A loop lysine lies at the center of this antibody's site on the HTH-type transcriptional repressor YtrA, where all three heavy-chain CDRs converge on it.

The target sequence is: MIQIDPRSSTPIYEQIIQQMKELCLKGIMKPGDKLPSVRELATIIIANPNTVSKAYKELEREGIIETLRGRGTYISENAKTTLVEGKMTMIKEQLKQLIIDAHYAGVELEKLHEWIKEISADVKGGKKND

The starting Fv is: VH: QVQLQESGPGLVKPSETLSLTCTVSGFSVNWNSWHWVRQAPGKGLEWLGVIQMGGSTNYNTPFTSRLTISVDTSKNQFSLKLSSVTAADTAVYYCARERFRGQLHWGQGTLVTVSS VL: EIVLTQSPDFQSVTPKEKVTITCRASQSVDNFLHWYQQKPDQSPKLLIKHASTLASGIPSRFSGSGSGTDFTLTINSLEAEDAATYYCQQLYNGLITFGQGTKLEIK

The two are predicted to dock like this:
């Protein structure tokens, strides 16, 4: 489930956030799945409760988890949709930077379209004649 | 998909201990709260207790002296032990996964008969 | 301790009629009240979650309403397959309670 690497350059609270998001994206954790409380998770992964609390507050702010008094902490109903939308936004930002770099390298837009088509075919694992 | 399957003896003698296991598939037993519920023939649903993440337990008041719920992480299972059983403990026993806002996802149920 | 009281305990109804089942909580449960259908020799099946949200795969003739302490399950135009026992359920502070159940039979 979640395993902390204290020797990583990534802060522990970010490791928790990243691994939780990955579990949701992979479908291992689904909307409505119950999560440990801050204290329970801190015990399970042997981490400071304040660190877990920081991670849970960020996940809740992003709409990935929801805490309900007297009922517990859960994966939000819209967690996967929210994460997919965030991914799409990041992809668009990366594409923008790639287009800027292509402009400075003298790569025409038509050539980029040719590369997109070629790369898309290659990613499908069936490159047909080079 | 998460699946729950109850298993254990279908017949238990009076005064002995009823012991059931719920095998969890598709999800880690450490990462949820797990409930036991029973239903005597022709009767309503009766909540027995829960084991929380981290191992703490809550038992329904009539069962606090007789009930133990535990987790075995190596087998991805959680278990019920109910001591000093009588014929009144004859029931279908369900394990259940706690979901969002306390909704339950149910196992298939197993009948346990308490008889000589 | 939150007690859930269902009404009626039993009802015999004609196909295609509308049926209303109530569940009253001894204190507010907001909208965290769930309804299950149980047919003989089967485990309970989720019908309505969070008072009013229809569970996946459940026919639209089922609906739920209410919040706080008073909740209603409605079945519009009953079908023969709806003969079952219906339970309301809540969870608070790790403790679950169920209503006593409502048995529906079809004439």
């Amino acid at each position: 489930m979640i395993q902390i690497d204290p020797r990583s350059s990534t802060p522990i609270y970010e490791q928790i956030i990243q691994q939780m998001k990955e579990l949701c994206l992979k479908g291992i954790m689904k909307p409505g799945d119950k999560l440990p409380s801050v204290r329970e998770l801190a015990t399970i992964i042997i981490a400071n409760p304040n660190t877990v609390s920081k991670a849970y507050k960020e996940l809740e702010r992003e709409g990935i988890i929801e805490t309900l008094r007297g009922r517990g902490t859960y994966i939000s109903e819209n967690a996967k949709t929210t994460l997919v939308e965030g991914k799409m936004t990041m992809i668009k930002e990366q594409l923008k930077q790639l287009i800027i770099d292509a402009h400075y390298a003298g790569v025409e837009l038509e050539k980029l379209h040719e590369w997109i088509k070629e790369i898309s075919a290659d990613v499908k694992g069936g490159k047909k004649n080079d | 998909q998460v699946q729950l399957q109850e298993s254990g003896p279908g017949l238990v003698k009076p005064s002995e201990t009823l012991s059931l296991t719920c095998t969890v598939s598709g999800f880690s037993v450490n990462w949820n709260s797990w409930h036991w519920v029973r239903q005597a023939p022709g009767k309503g649903l009766e909540w027995l207790g829960v084991i929380q993440m981290g191992g703490s337990t809550n038992y329904n008041t009539p069962f606090t002296s007789r009930l133990t719920i535990s987790v075995d992480t190596s087998k991805n299972q959680f278990s019920l032990k109910l001591s000093s059983v009588t014929a009144a403990d004859t029931a279908v026993y369900y394990c259940a996964r706690e979901r969002f806002r306390g909704q339950l996802h149910w196992g298939q149920g197993t009948l346990v008969t308490v008889s000589s | 301790e939150i007690v859930l009281t269902q009404s009626p305990d039993f009802q015999s109804v004609t196909p295609k009629e509308k049926v209303t089942i109530t569940c009253r909580a001894s204190q507010s449960v907001d909208n965290f009240l769930h309804w299950y259908q149980q047919k003989p020799d089967q485990s309970p099946k989720l019908l309505i979650k969070h008072a009013s949200t229809l569970a996946s795969g459940i026919p639209s003739r089922f609906s739920g309403s209410g919040s706080g302490t008073d909740f209603t399950l409605t079945i519009n135009s009953l079908e023969a397959e709806d003969a079952a026992t219906y339970y309301c359920q809540q969870l608070y502070n790790g403790l679950i309670t169920f209503g006593q159940g409502t048995k529906l039979e079809i004439k």

Numbering is sequential along each chain and follows no antibody scheme. All structures and outcomes are computed, not measured, and reflect how a structure prediction model rates each variant's interface.

The central lysine, target Lys34, initially forms a salt bridge with heavy-chain Glu98 and hydrogen bonds with heavy-chain Ser33 and Gln52. CDR-H1 covers a neighboring nonpolar patch, while the light chain gathers around target Gly70 and Arg71. Each trial is compared with the parent sequence, the best design up to that point.

Trial 1 introduces heavy-chain M53K in CDR-H2, where methionine rests against target Lys34, Leu35, Pro36 and Glu40. The mutation is computed to be strongly unfavorable. No reliable pose emerges, possibly because lysine brings a positive charge against nonpolar residues and close to target Lys34.

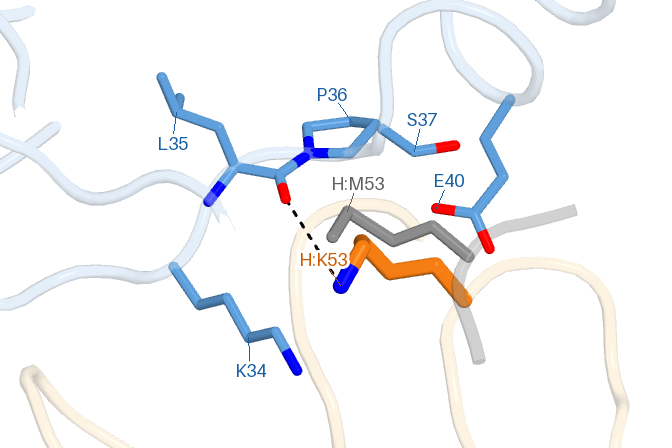
Heavy-chain M53K, with the old side chain in gray, the new one in orange, and target residues including Lys34, Pro36 and Glu40 in blue. The close-ups each come from a single predicted structure, whose polar contacts are dashed; the description keeps to bonds found in a majority of the models.

Trial 2 tests heavy-chain S28I, at a CDR-H1 serine that only grazes target Met1. The variant greatly underperforms in silico and cannot be placed with confidence. So slight an original contact does not explain the loss.

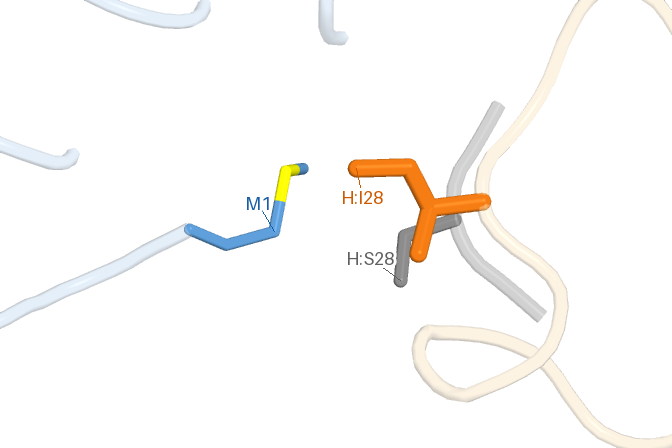
Heavy-chain S28I beside target Met1.

In trial 3, heavy-chain W31I replaces the CDR-H1 tryptophan that covers target Met1, Ile2, Pro36 and Leu41. The computed effect is highly unfavorable, and the pose is uncertain. Isoleucine is also hydrophobic, but is probably too small to span the patch as an indole ring does.

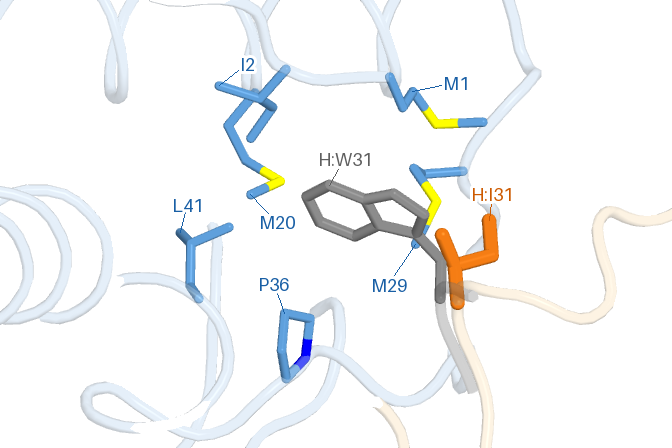
Heavy-chain W31I with target Met1, Ile2, Pro36 and Leu41.

Trial 4 combines heavy-chain N32S/light-chain Y92H. The asparagine brushes target Lys34, and the CDR-L3 tyrosine lies against target Gly70 and Arg71. The pair underperforms by a wide margin in silico, leaving no dependable structure. A smaller, more polar ring may pack less well, although either mutation could be responsible.

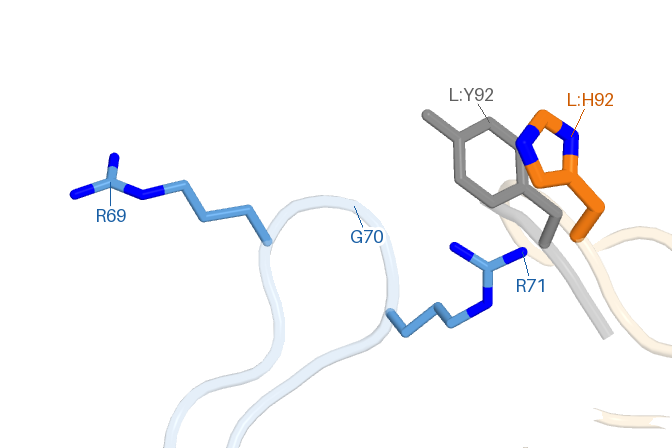
Light-chain Y92H near target Arg69, Gly70 and Arg71.

Trial 5 makes heavy-chain R101G/light-chain L91D. The CDR-H3 arginine forms a salt bridge with target Glu66 and touches Leu68, while the CDR-L3 leucine holds target Arg71 through packing and a backbone hydrogen bond. This combination is computed to be very unfavorable. Its contacts are unresolved, but aspartate may be a poor substitute for leucine's nonpolar surface, even beside a positive charge.

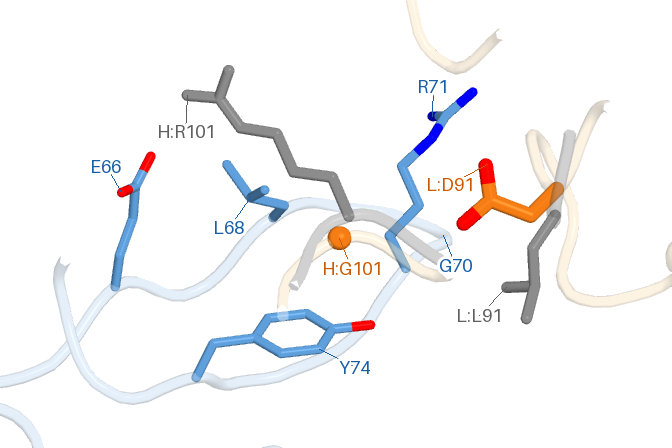
Heavy-chain R101G/light-chain L91D overlaid on the parent pose, with target Glu66, Leu68 and Arg71.

Heavy-chain R99S/light-chain F32W, in trial 6, alters a CDR-H3 arginine paired with target Asp33 and a CDR-L1 phenylalanine set against target Leu68 and Arg71. In silico, it falls far below the parent sequence and yields no trustworthy pose. Loss of the salt bridge, crowding by the larger ring, or both could account for this.

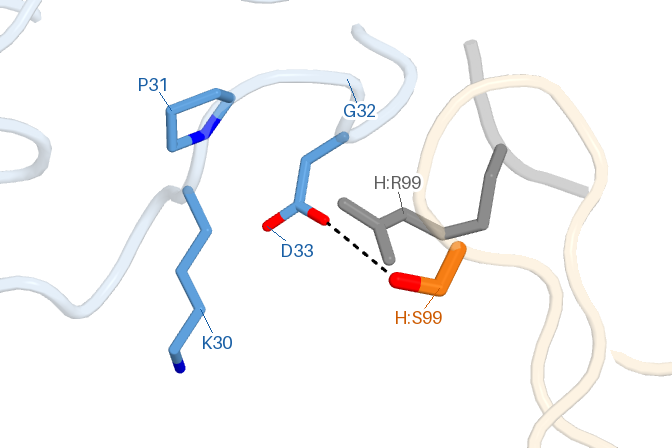
Heavy-chain R99S beside target Pro31, Gly32 and Asp33.

Trial 7, heavy-chain R101S/light-chain L91Y, again changes the arginine at target Glu66 and Leu68 and the leucine at target Arg71. It is computed to be markedly unfavorable, with no settled placement. Tyrosine may be too bulky for the leucine's space, though its effect is not isolated.

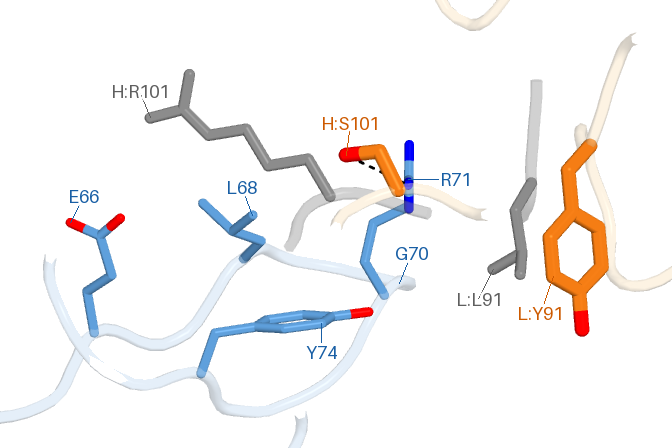
Heavy-chain R101S/light-chain L91Y with target Glu66, Leu68, Arg71 and Tyr74.

In trial 8, heavy-chain G102Y replaces a CDR-H3 glycine in marginal contact with target Tyr74. The mutation severely underperforms in silico. The complex is poorly defined, but the loop plausibly lacks room for a ring or needs glycine's backbone freedom.

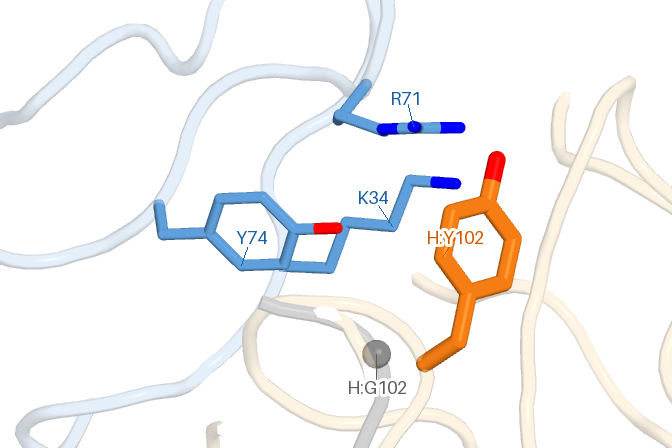
Heavy-chain G102Y near target Lys34, Arg71 and Tyr74.

Trial 9 examines heavy-chain E98G/light-chain F32W. The glutamate pairs with target Lys34 and hydrogen bonds to Tyr74, and the phenylalanine contacts target Leu68 and Arg71. The computed result is strongly unfavorable, without a credible pose. Removing the lysine's charge partner is a likely cost, but the tryptophan, shared with trial 6, may also contribute.

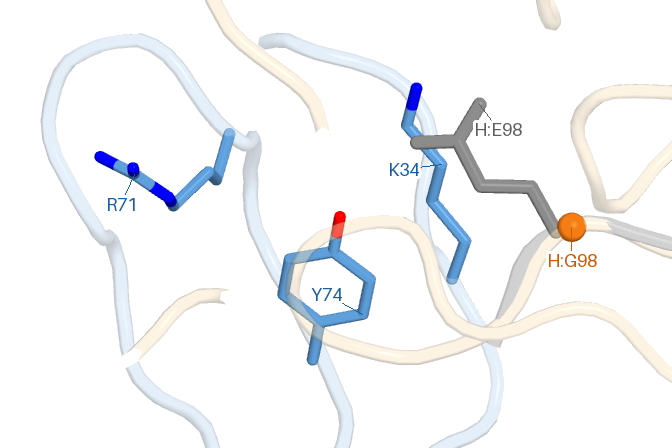
Heavy-chain E98G superimposed on the parent pose, with target Lys34, Arg71 and Tyr74.

Trial 10 introduces heavy-chain F100R/light-chain Y92E. The CDR-H3 phenylalanine shares a backbone hydrogen bond with target Gly32 and packs against Gly32, Tyr74 and Glu77, while the tyrosine covers target Gly70 and Arg71. The variant underperforms sharply in silico, and its contacts cannot be assigned. As in trial 4, losing the tyrosine's packing may matter.

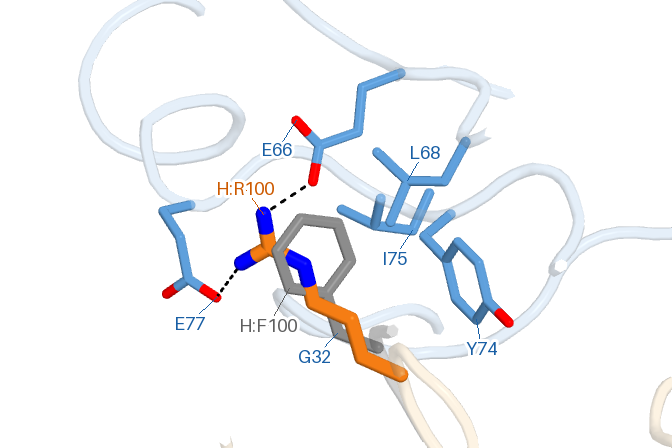
Heavy-chain F100R among target Gly32, Glu66, Tyr74 and Glu77.

Trial 11 applies heavy-chain W31I/N32Y to the tryptophan on the target's nonpolar patch and the asparagine at the edge of target Lys34. Together they are computed to be highly unfavorable, and the pose remains doubtful. Given trial 3, an adjacent tyrosine apparently cannot replace the missing indole.

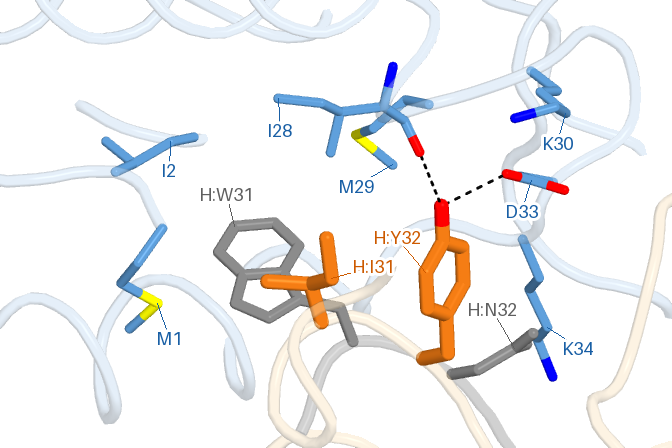
Heavy-chain W31I/N32Y with target Met1, Ile2, Met29 and Lys34.

In trial 12, heavy-chain F27H/N32W changes the same asparagine and a CDR-H1 phenylalanine that leans on target Met29 and Asp33. The parent sequence far outperforms this variant in silico. No firm pose is available, but weaker nonpolar packing and added bulk within the loop are both plausible causes.

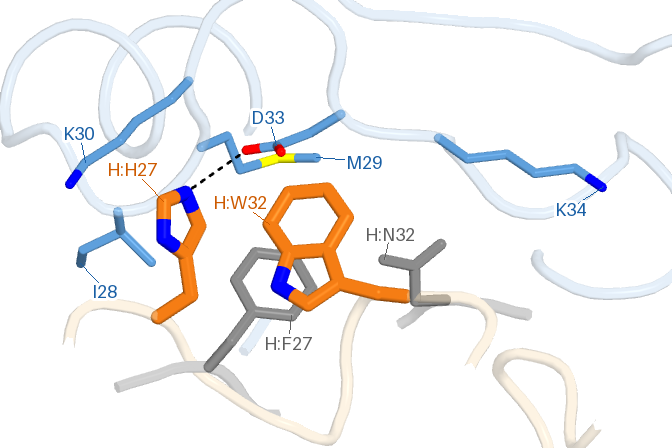
Heavy-chain F27H/N32W near target Met29, Asp33 and Lys34.

Trial 13 tests heavy-chain R101G alone, removing the side chain that pairs with target Glu66 and touches Leu68. The mutation is computed to be favorable and enters the parent sequence. Glycine only skims target Leu68, Arg71 and Tyr74. Elsewhere, light-chain Asp30 gains a salt bridge with target Arg71, heavy-chain Trp31 adds packing against target Met29 and Leu35, and heavy-chain Phe100 leaves target Glu77. Removing the long side chain may let both chains settle more closely, outweighing the lost salt bridge. The result also implicates light-chain L91D in the trial 5 loss.

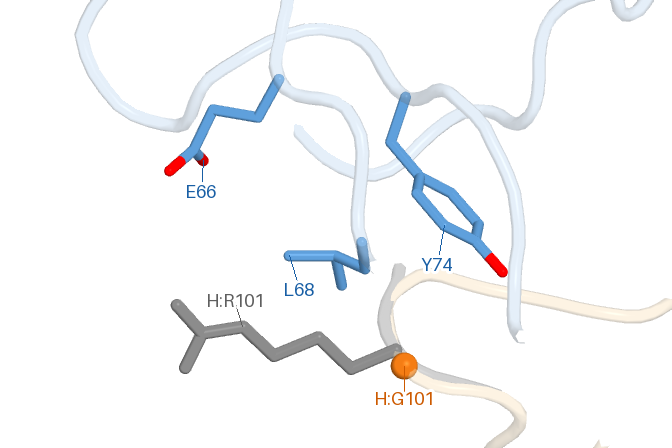
Heavy-chain R101G with target Glu66, Leu68 and Tyr74.

Trial 14 makes heavy-chain N30F/G54A. The CDR-H1 asparagine lightly touches target Ile44, and the CDR-H2 glycine has no consistent contact. The variant outperforms in silico, and both mutations carry forward. Phenylalanine now packs against target Ile44 and alanine against target Glu40, while the light-chain Val29 backbone gains a hydrogen bond to target Arg71. Heavy-chain Trp31 loses target Ile2 and Leu35, and heavy-chain Met53 loses target Glu40. Added coverage of the target helix may explain the gain, but neither mutation can be credited alone.

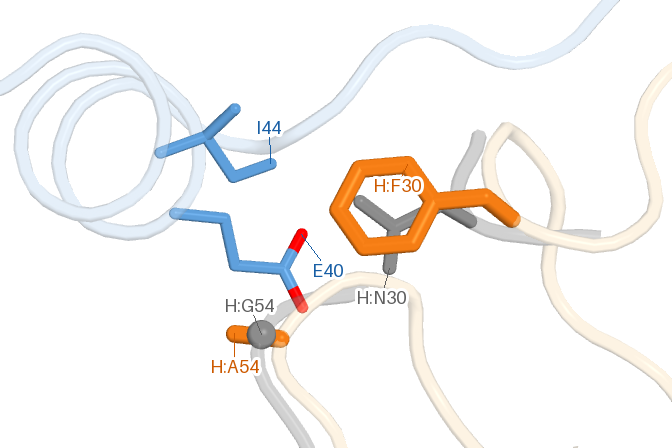
Heavy-chain N30F/G54A beside target Glu40 and Ile44.

Trial 15 introduces heavy-chain F30N/F100R. The first phenylalanine sits on target Ile44, and the second now contacts target Gly32, Glu66, Leu68 and Tyr74. The pair is computed to be favorable, giving a new parent sequence. The restored asparagine makes no lasting contact. Arginine keeps the backbone hydrogen bond to target Gly32, packs against Gly32, Leu68 and Tyr74, and adds a salt bridge with Glu66. Heavy-chain Trp31 regains target Ile2, while heavy-chain Gln52 and Glu98 lose their hydrogen bonds to target Lys34 and Tyr74, respectively.

The arginine plausibly supplies the charge partner that target Glu66 lost in trial 13, while its aliphatic stem preserves packing. In trial 10 it came with light-chain Y92E and sat beside heavy-chain Arg101, either of which could explain the different outcome.

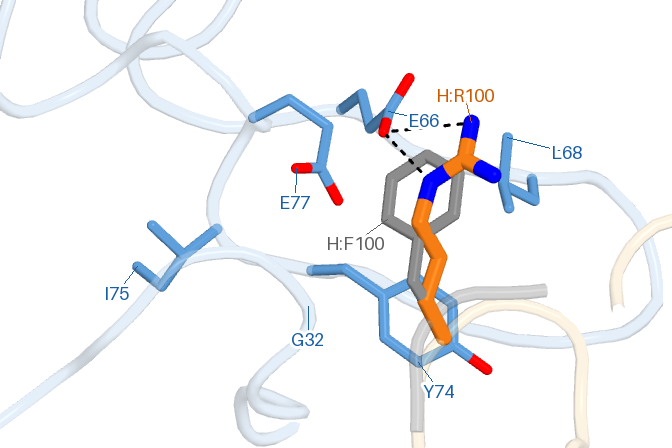
Heavy-chain F100R with target Gly32, Glu66, Leu68 and Tyr74.

In trial 16, heavy-chain E98W/R100V replaces the salt-bridge partners of target Lys34 and Glu66. The variant greatly underperforms in silico and has no convincing pose. Neither new side chain can balance a charge, which probably leaves both target residues poorly accommodated.

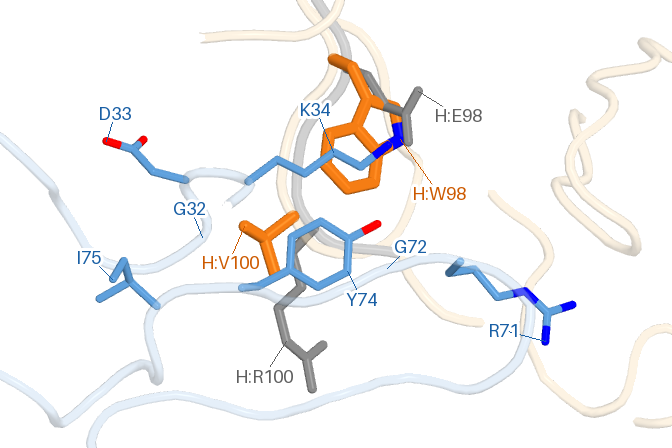
Heavy-chain E98W/R100V overlaid on the parent pose, with target Gly32, Asp33, Lys34 and Tyr74.

Trial 17 tests light-chain L91E/G94H, at the leucine against target Arg71 and a CDR-L3 glycine that just reaches target Gly70. It is computed to be very unfavorable, and its geometry is uncertain. As in trial 5, an acid may not compensate for lost leucine packing, although histidine could also distort the loop.

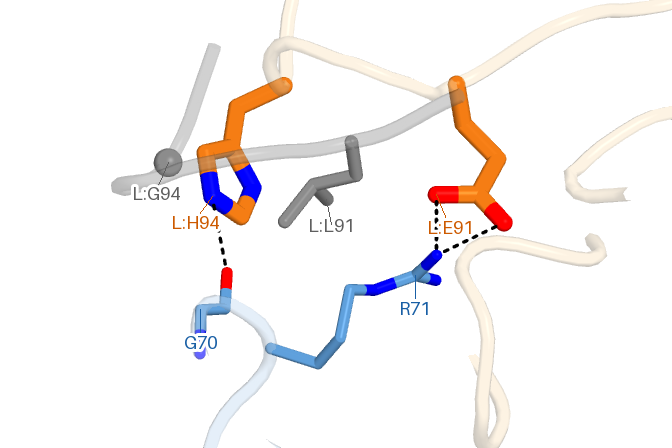
Light-chain L91E/G94H beside target Gly70 and Arg71.

The best design overall comes from trial 15. It carries heavy-chain G54A/F100R/R101G, far outperforms the starting Fv in silico, and has a confidently predicted interface.

Its sequence is: VH: QVQLQESGPGLVKPSETLSLTCTVSGFSVNWNSWHWVRQAPGKGLEWLGVIQMAGSTNYNTPFTSRLTISVDTSKNQFSLKLSSVTAADTAVYYCARERRGGQLHWGQGTLVTVSS VL: EIVLTQSPDFQSVTPKEKVTITCRASQSVDNFLHWYQQKPDQSPKLLIKHASTLASGIPSRFSGSGSGTDFTLTINSLEAEDAATYYCQQLYNGLITFGQGTKLEIK

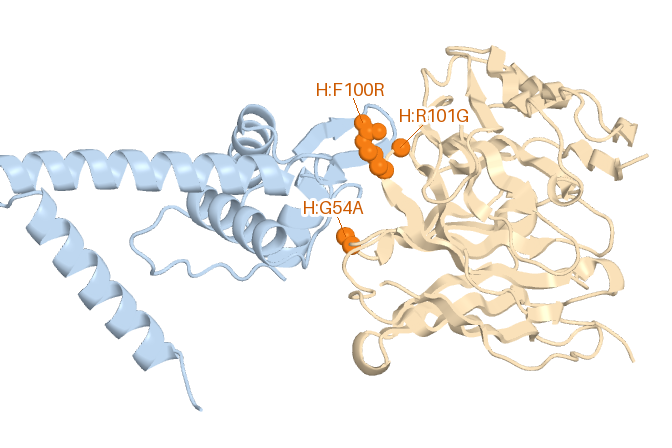
The final complex, with the target in pale blue, the binder in pale orange, and side chains that differ from the start as orange spheres.

The predictions favor a binder that matches this site's charges: heavy-chain Glu98 for target Lys34, heavy-chain Arg97 and Arg99 for target Asp33, heavy-chain Arg100 for target Glu66, and light-chain Asp30 for target Arg71. They also favor broad nonpolar coverage, with heavy-chain Trp31 and Met53 around target Leu35 and Pro36, and heavy-chain Phe27 on target Met29. Target Arg71 appears best served by aromatic and aliphatic packing from light-chain Phe32, Leu91 and Tyr92, supported by backbone hydrogen bonds. Small residues complete the modelled fit, with alanine at heavy-chain position 54 and glycine at 101 and 102.

Single mutations argue against shrinking heavy-chain Trp31, placing a positive charge at heavy-chain position 53, or adding bulk at heavy-chain positions 28 and 102. Paired mutations also caution against an acid at light-chain position 91 and, less directly, against replacing the light-chain aromatic residues or removing the charge partners of target Asp33 and Lys34.